Biochemist: We have a minibinder and its target, a molybdopterin oxidoreductase, possibly just one domain.

Target: MEKRELTCIVCPNGCHLVVEVEGKEIVNISGYECKRGLKYAEDEIIMPKRTLTTTVKAEGGHLPVVSVRTKEPIPKELLNKAVYELSRITVKPPINVGDVIVKNILSTGVDVIATRALYSK

Starting binder: SDEDAFTKEELKNQVALQIAMFYAFNNEDIDTEEVRSEIRELAIEQLSIYLEEDVDIDVSEEDLTEEFIDEAVEKVYELVEEFREELS

Co-folded model of the target and the binder:
């Protein structure tokens, strides 16, 4: 049983929420005073996440693209939007494995990093 | 048992979508042998990266057959057509 504490941002009272979680399932939510606070707590805890691995266009490199991934999983509902954002970016060598290509993708707090080196032609 | 893990079908569809987005937003003719080969190389690369990374997937190297890759490529073409139609 894990307890996660949140401060509700949808209510003027700033309720102190306690969410009891077992694995990825909510067991109990307490401290809310309204339905909006309850929903806020649920959304913050139950959010399927996936690591995104894709490519970004490259110019002047030995390859036309560079492989990237999110450093941590991001919300599943944001995967397609993240792919769209990354499809609009063009990078140039040199790129090393682990280099940050996009910082804080979609305000998730997660960086997108290169998974393959890109050398100049 | 991990609800966040990619299944084999989910991984195929995700990789196909990622590649399709790369092509959907330009007017490049994708029906050439050169582009088809490029798409296939991207599919292999992205699938390989998912296997190599410490990513939560329910897929093994033995699952990445030539047929599976061909299915991903065909899905790319299907998605590009769908995206271009929606954007037109």
């Amino acid at each position: 049983m894990e307890k996660r504490e949140l401060t509700c941002i949808v209510c003027p009272n700033g309720c102190h929420l306690v969410v009891e979680v077992e694995g990825k399932e909510i067991v109990n939510i307490s401290g809310y005073e309204c339905k909006r606070g309850l929903k806020y707590a649920e959304d913050e805890i139950i959010m399927p996440k996936r690591t995104l691995t894709t490519t970004v266009k490259a110019e002047g490199g030995h390859l036309p693209v560079v492989s990237v991934r999110t450093k941590e999983p991001i919300p599943k509902e944001l995967l397609n939007k993240a792919v769209y954002e990354l499809s609009r970016i063009t990078v140039k060598p040199p790129i090393n494995v682990g280099d940050v290509i996009v910082k804080n993708i979609l305000s998730t707090g997660v960086d997108v990093i290169a998974t393959r080196a890109l050398y100049s032609k | 048992s991990d609800e966040d893990a990619f299944t084999k079908e989910e991984l195929k569809n995700q990789v196909a979508l990622q590649i399709a987005m790369f092509y959907a937003f330009n007017n490049e003719d994708i029906d050439t042998e050169e582009v088809r080969s490029e798409i296939r190389e991207l599919a292999i690369e992205q699938l390989s990266i998912y296997l190599e990374e410490d990513v939560d997937i329910d897929v093994s190297e033995e699952d990445l057959t030539e047929e599976f890759i061909d299915e991903a490529v065909e899905k790319v073409y299907e998605l590009v057509e769908e995206f271009r139609e929606e954007l037109s």

How does it sit?

Structural biologist: The binder's first helix lies against the target's helical Asn80, Val83 and Tyr84, reaching the strand bearing Thr53 to Lys57. Its second helix also covers that strand, and its N-terminal loop meets target Arg50. Nothing here was made or tested; structures and binding outcomes alike are computed.

Biochemist: Every swap is in the binder, and the start is our first baseline. Evaluate leucine in place of Ile19 and tryptophan in place of Phe22. Ile19 has no steady contact; Phe22 rests on target Lys57 and Val65.

Structural biologist: Predicted affinity decreases, and the mutant finds no reliable placement. Tryptophan may be too bulky, but either swap could be responsible.

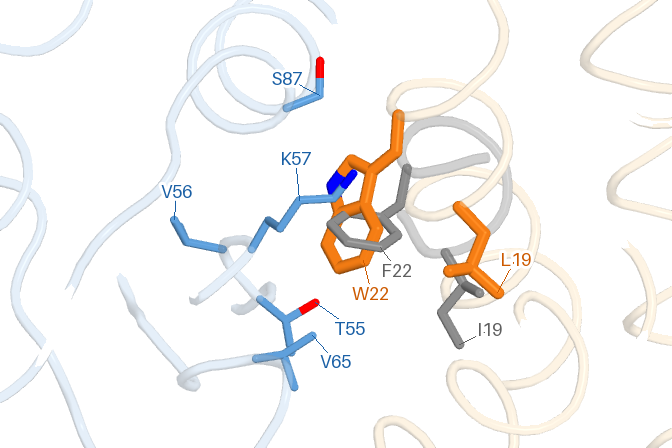
Tryptophan in place of Phe22 and leucine in place of Ile19, near target Lys57 and Val65, with old side chains gray, new ones orange and target residues blue. In every panel, a dashed line is a polar contact in that particular model; the text follows the consensus of the predictions, so the two can differ.

Biochemist: Do proline in place of Glu3, tyrosine in place of Phe25 and histidine in place of Gln46 leave binding unchanged? Glu3 has no lasting partner, Phe25 touches target Tyr84, and Gln46 hydrogen-bonds to target Thr55.

Structural biologist: No, predicted binding goes down. The docking is uncertain, so contacts cannot tell us why.

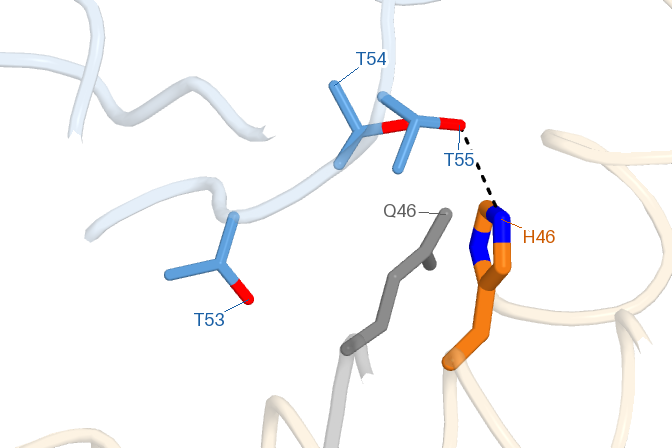
Histidine in place of Gln46, near target Thr53, Thr54 and Thr55.

Biochemist: Rate asparagine in place of Met21, which lies against target Val83 and Tyr84.

Structural biologist: Very harmful, most likely, with no dependable pose predicted. A short polar amide probably covers that hydrophobic patch poorly.

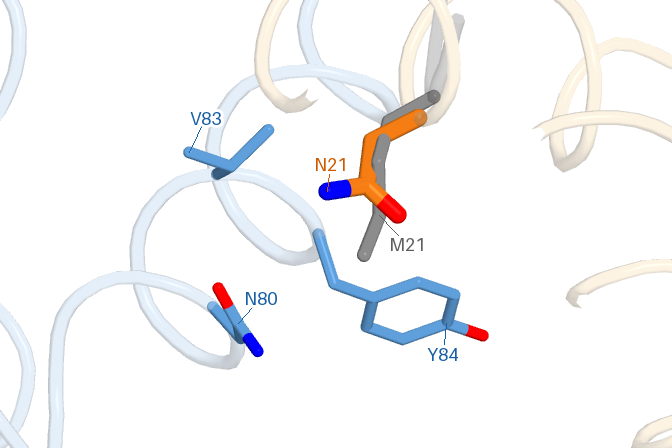
Asparagine in place of Met21, near target Val83 and Tyr84.

Biochemist: Evaluate methionine in place of Phe6, and asparagine in place of both Leu17 and Gln18. On the target, Phe6 touches Arg50 and Leu17 touches Asn80 and Val83. Gln18 bonds to Thr53's backbone and contacts Thr54 and Val83.

Structural biologist: Predicted affinity increases greatly, making this the baseline. Met6 and Asn18 keep their predecessors' contacts, while Asn17 hydrogen-bonds to target Asn80 and binder Asn26 to target Ser87's backbone. Shorter side chains may seat the helix better, though no swap can claim sole credit.

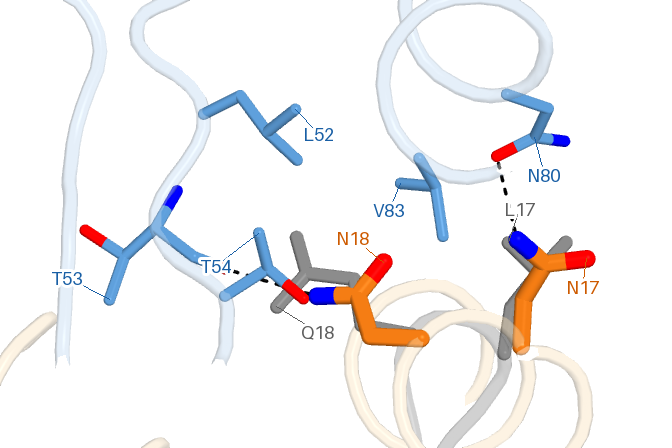
Asparagine in place of Leu17 and Gln18, near target Thr53, Asn80 and Val83.

Biochemist: Do leucine in place of Glu3, glutamate in place of Ala5 and tyrosine in place of Glu45 leave binding unchanged? Glu3 is free and Ala5 grazes target Arg50. Glu45 hydrogen-bonds to target Ser67 and forms a salt bridge with Arg116.

Structural biologist: No, computed binding goes down. Leu3 reaches target Pro73, and Glu5 has no stable partner. Tyr45 lies on target Thr55, Leu63 and Val65 and hydrogen-bonds to Arg116, but losing the charge pair may outweigh that.

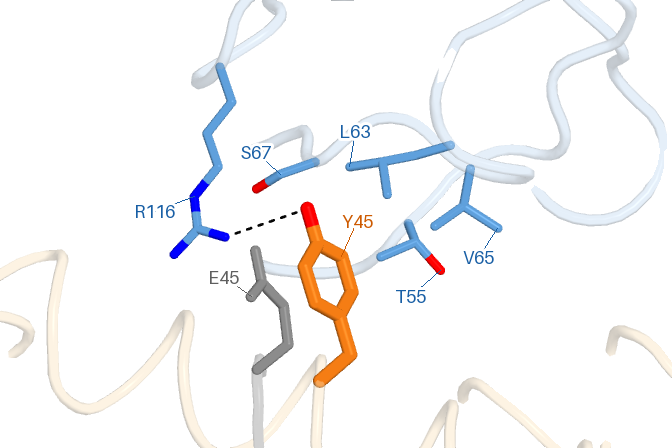
Tyrosine in place of Glu45, near target Ser67 and Arg116.

Biochemist: Rate methionine in place of Asn18, which bonds to target Thr53's backbone beside Thr54 and Val83.

Structural biologist: Severely harmful, by prediction, and the pose becomes unreliable. The strand's backbone probably needs an amide partner, which methionine cannot supply.

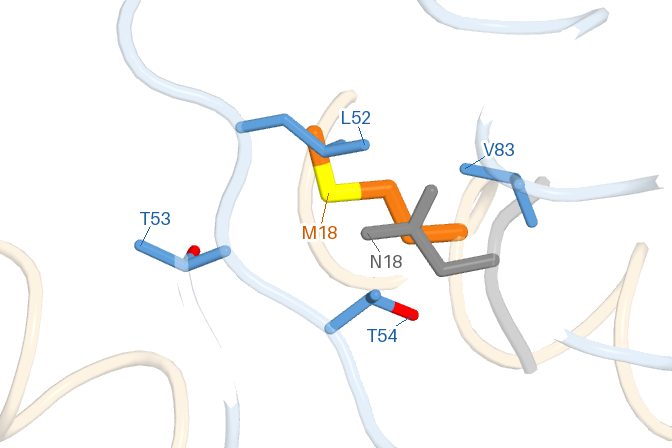
Methionine in place of Asn18, near target Thr53, Thr54 and Val83.

Biochemist: Evaluate leucine in place of Asn18 and alanine in place of Asn26. They bond to the target backbone at Thr53 and Ser87, respectively.

Structural biologist: Predicted affinity drops sharply, again without a trustworthy placement. Leucine is near asparagine's size, suggesting polarity matters, although Ala26 may share the blame.

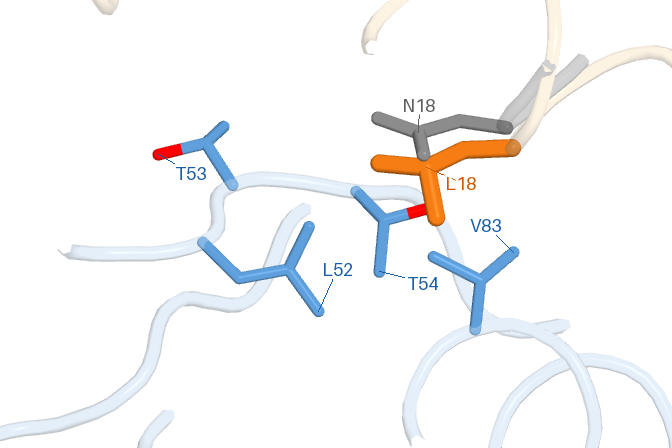
Leucine in place of Asn18, overlaid on the baseline pose near target Thr53 and Val83.

Biochemist: Does tryptophan in place of Glu45, the partner of target Ser67 and Arg116, leave binding unchanged?

Structural biologist: No, modelled binding falls steeply. Trp45 touches target Leu63 and Val65 but loses both polar links, and binder Asn26 releases target Ser87. Hydrophobic contact seems a poor substitute for the carboxylate.

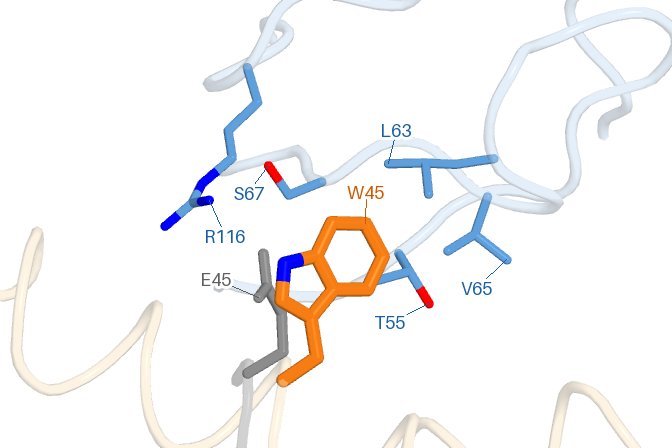
Tryptophan in place of Glu45, near target Leu63, Val65, Ser67 and Arg116.

Biochemist: Rate tyrosine in place of Phe25, now resting on target Tyr84 and Ser87.

Structural biologist: Neutral, most likely; the baseline stays. The predicted ring contacts are the same, and the added hydroxyl apparently finds no partner.

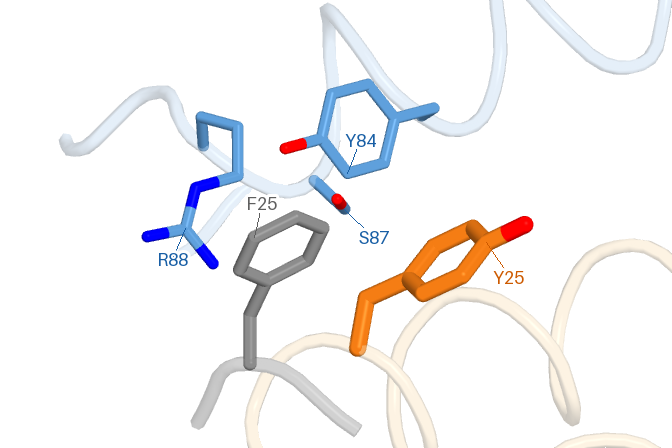
Tyrosine in place of Phe25, near target Tyr84 and Ser87.

Biochemist: Evaluate alanine in place of Met6, aspartate in place of Asn26 and tyrosine in place of Glu45. Their current target partners are Arg50, Ser87, and Ser67 with Arg116, respectively.

Structural biologist: Predicted affinity decreases greatly. Ala6 and Asp26 lose their contacts, and Tyr45 trades its polar links for packing on target Thr55, Leu63 and Val65. Binder Glu52 picks up target Arg116, but that apparently cannot offset so many losses.

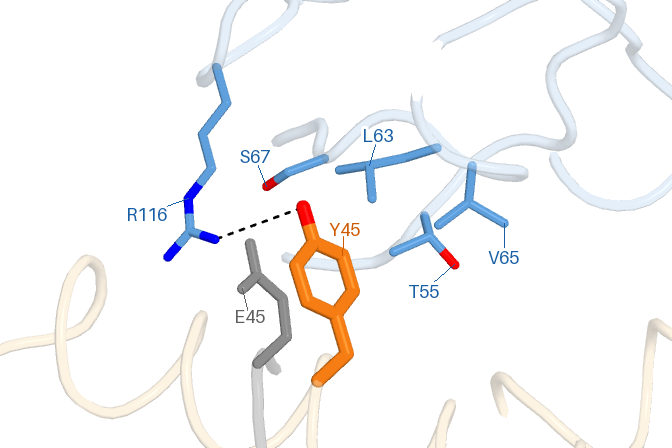
Tyrosine in place of Glu45, near target Thr55, Val65 and Arg116.

Biochemist: Does histidine in place of Glu53 leave binding unchanged? The glutamate lies against target Arg69 in a salt bridge.

Structural biologist: No, predicted binding goes up, and this becomes the baseline. His53 stays against Arg69 without the bridge. Binder Ile49 also reaches that arginine, and binder Asp54 bonds to target Thr51's backbone, though Met6 leaves target Arg50. Packing may matter more than charge here.

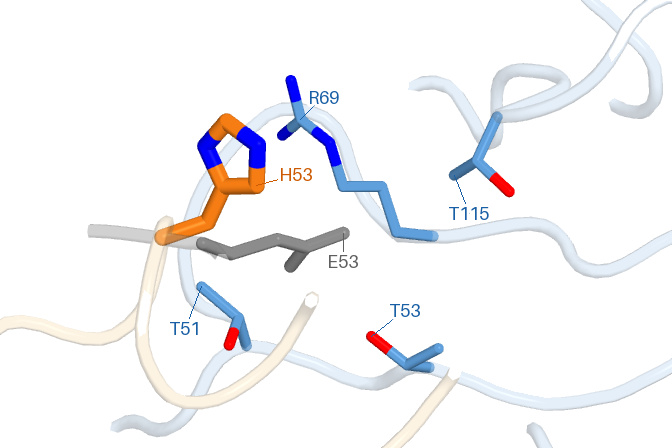
Histidine in place of Glu53, near target Arg69.

Biochemist: Rate leucine in place of Met21, tryptophan in place of Phe22 and tyrosine in place of Phe25. On the target, Met21 touches Val83 and Tyr84, and Phe25 touches Tyr84. Phe22 now nestles among Thr55, Val56, Lys57, Val65 and Ser87.

Structural biologist: Very harmful, the predictions say. Leu21 exchanges target Tyr84 for Asn80, Trp22 bonds to Thr55 but leaves Val56, and Tyr25 adds Val83 and Ser87. Binder Gln46 and Tyr50 lose hydrogen bonds to target Thr55 and Thr53, so the second helix may be displaced.

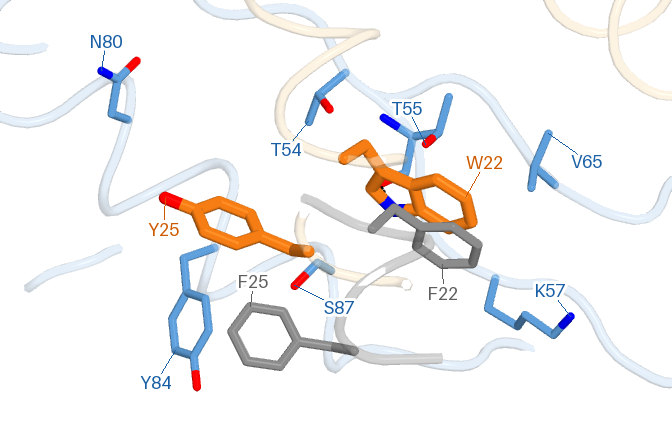
Tryptophan in place of Phe22 and tyrosine in place of Phe25, near target Thr55, Tyr84 and Ser87.

Biochemist: Evaluate lysine in place of Ala5, which brushes target Arg50, and leucine in place of Phe25, which touches target Tyr84.

Structural biologist: Predicted affinity increases, so both swaps join the baseline. Lys5 still only skims Arg50, and Leu25 keeps Tyr84. The contacts don't explain the gain, but position 25 seems not to need a ring.

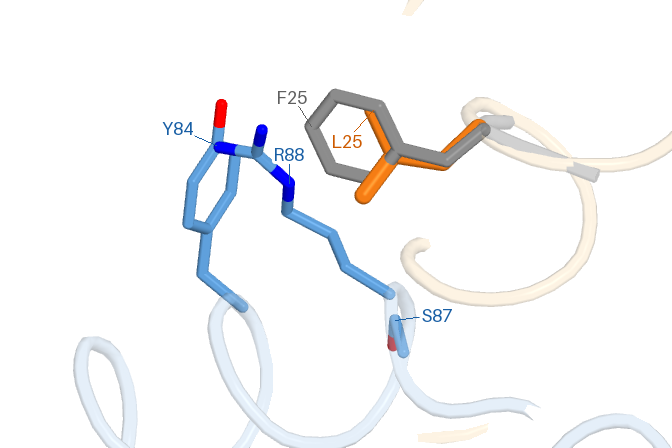
Leucine in place of Phe25, near target Tyr84.

Biochemist: Do asparagine in place of Asp4, tyrosine in place of Leu25 and histidine in place of Gln46 leave binding unchanged? On the target, Asp4 pairs with Lys24 and bonds through backbone to Arg50, Leu25 touches Tyr84, and Gln46 hydrogen-bonds to Thr54's backbone, Thr55 and Ser67.

Structural biologist: No, computed binding goes down. Tyr25 adds target Ser87, but Asn4 gives up Lys24 and His46 loses its bond to Thr55. Either loss could contribute.

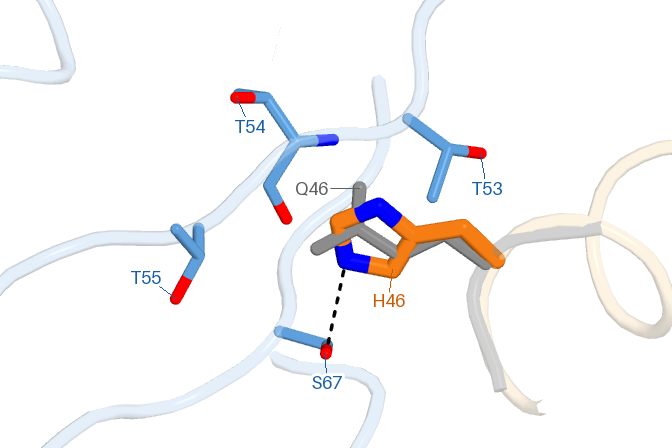
Histidine in place of Gln46, near target Thr54, Thr55 and Ser67.

Biochemist: Rate tryptophan in place of Phe22 alone. The phenylalanine sits among target Thr55, Val56, Lys57, Val65 and Ser87.

Structural biologist: Very harmful, most likely. In the model, Trp22 retains only Lys57 and Ser87, and binder Asn26 loses its bond to the target. The larger ring probably fits this pocket badly.

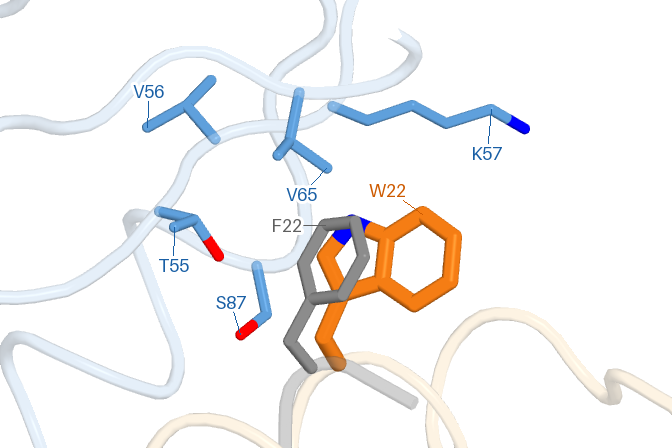
Tryptophan in place of Phe22, near target Thr55, Val56, Lys57, Val65 and Ser87.

Biochemist: Evaluate tryptophan in place of Phe22, histidine in place of Gln46 and glutamate in place of Asp54. Phe22 fills that pocket, Gln46 bonds to target Thr54, Thr55 and Ser67, and Asp54 to target Thr51.

Structural biologist: Predicted affinity falls sharply. Glu54 gains a salt bridge to target Arg50, but binder Asp56 loses its own. Trp22 misses target Val56, and His46 hydrogen-bonds only to Ser67. Given its effect alone, tryptophan probably contributes.

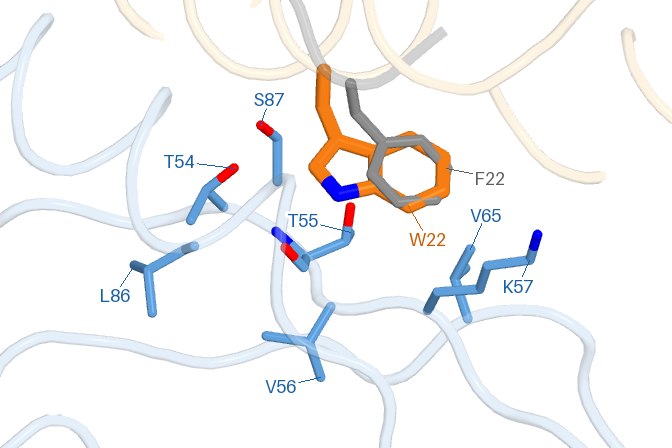
Tryptophan in place of Phe22, near target Thr55, Val56 and Val65.

Biochemist: Which design comes out best?

Structural biologist: The one carrying Lys5, Met6, Asn17, Asn18, Leu25 and His53. It is predicted to bind far better than the start, with a confidently modelled interface.

Final binder: SDEDKMTKEELKNQVANNIAMFYALNNEDIDTEEVRSEIRELAIEQLSIYLEHDVDIDVSEEDLTEEFIDEAVEKVYELVEEFREELS

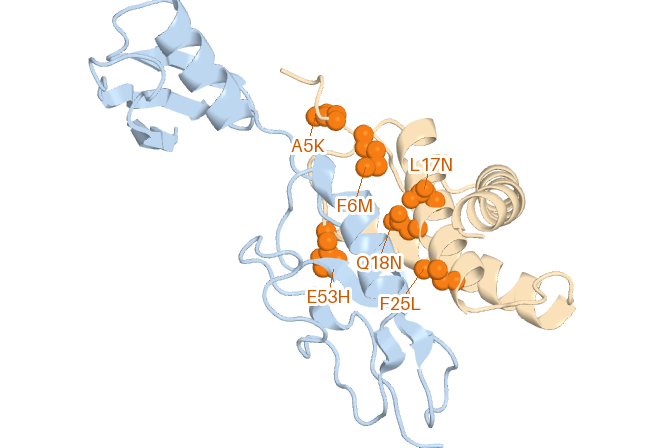
The final complex, with the target pale blue, the binder pale orange and side chains that differ from the start as orange spheres.

Biochemist: What does this target want from a binder?

Structural biologist: The predictions favor hydrophobic side chains on the first helix: Met21 against target Val83 and Tyr84, Phe22 in the pocket by Val56 and Val65, and Leu25 on Tyr84. Around them they favor hydrogen bonders, with binder Asn18 and Tyr50 meeting target Thr53's backbone, Asn26 meeting Ser87, and Gln46 meeting Thr54, Thr55 and Ser67. Binder Glu45 supplies a carboxylate for target Arg116, whereas target Arg69 fares better with His53 than with glutamate.

Single swaps argue against methionine at binder position 18, asparagine at 21, and tryptophan at 22 or 45. Tyrosine at 45 and histidine at 46 also look unfavorable, though they appear only alongside other swaps.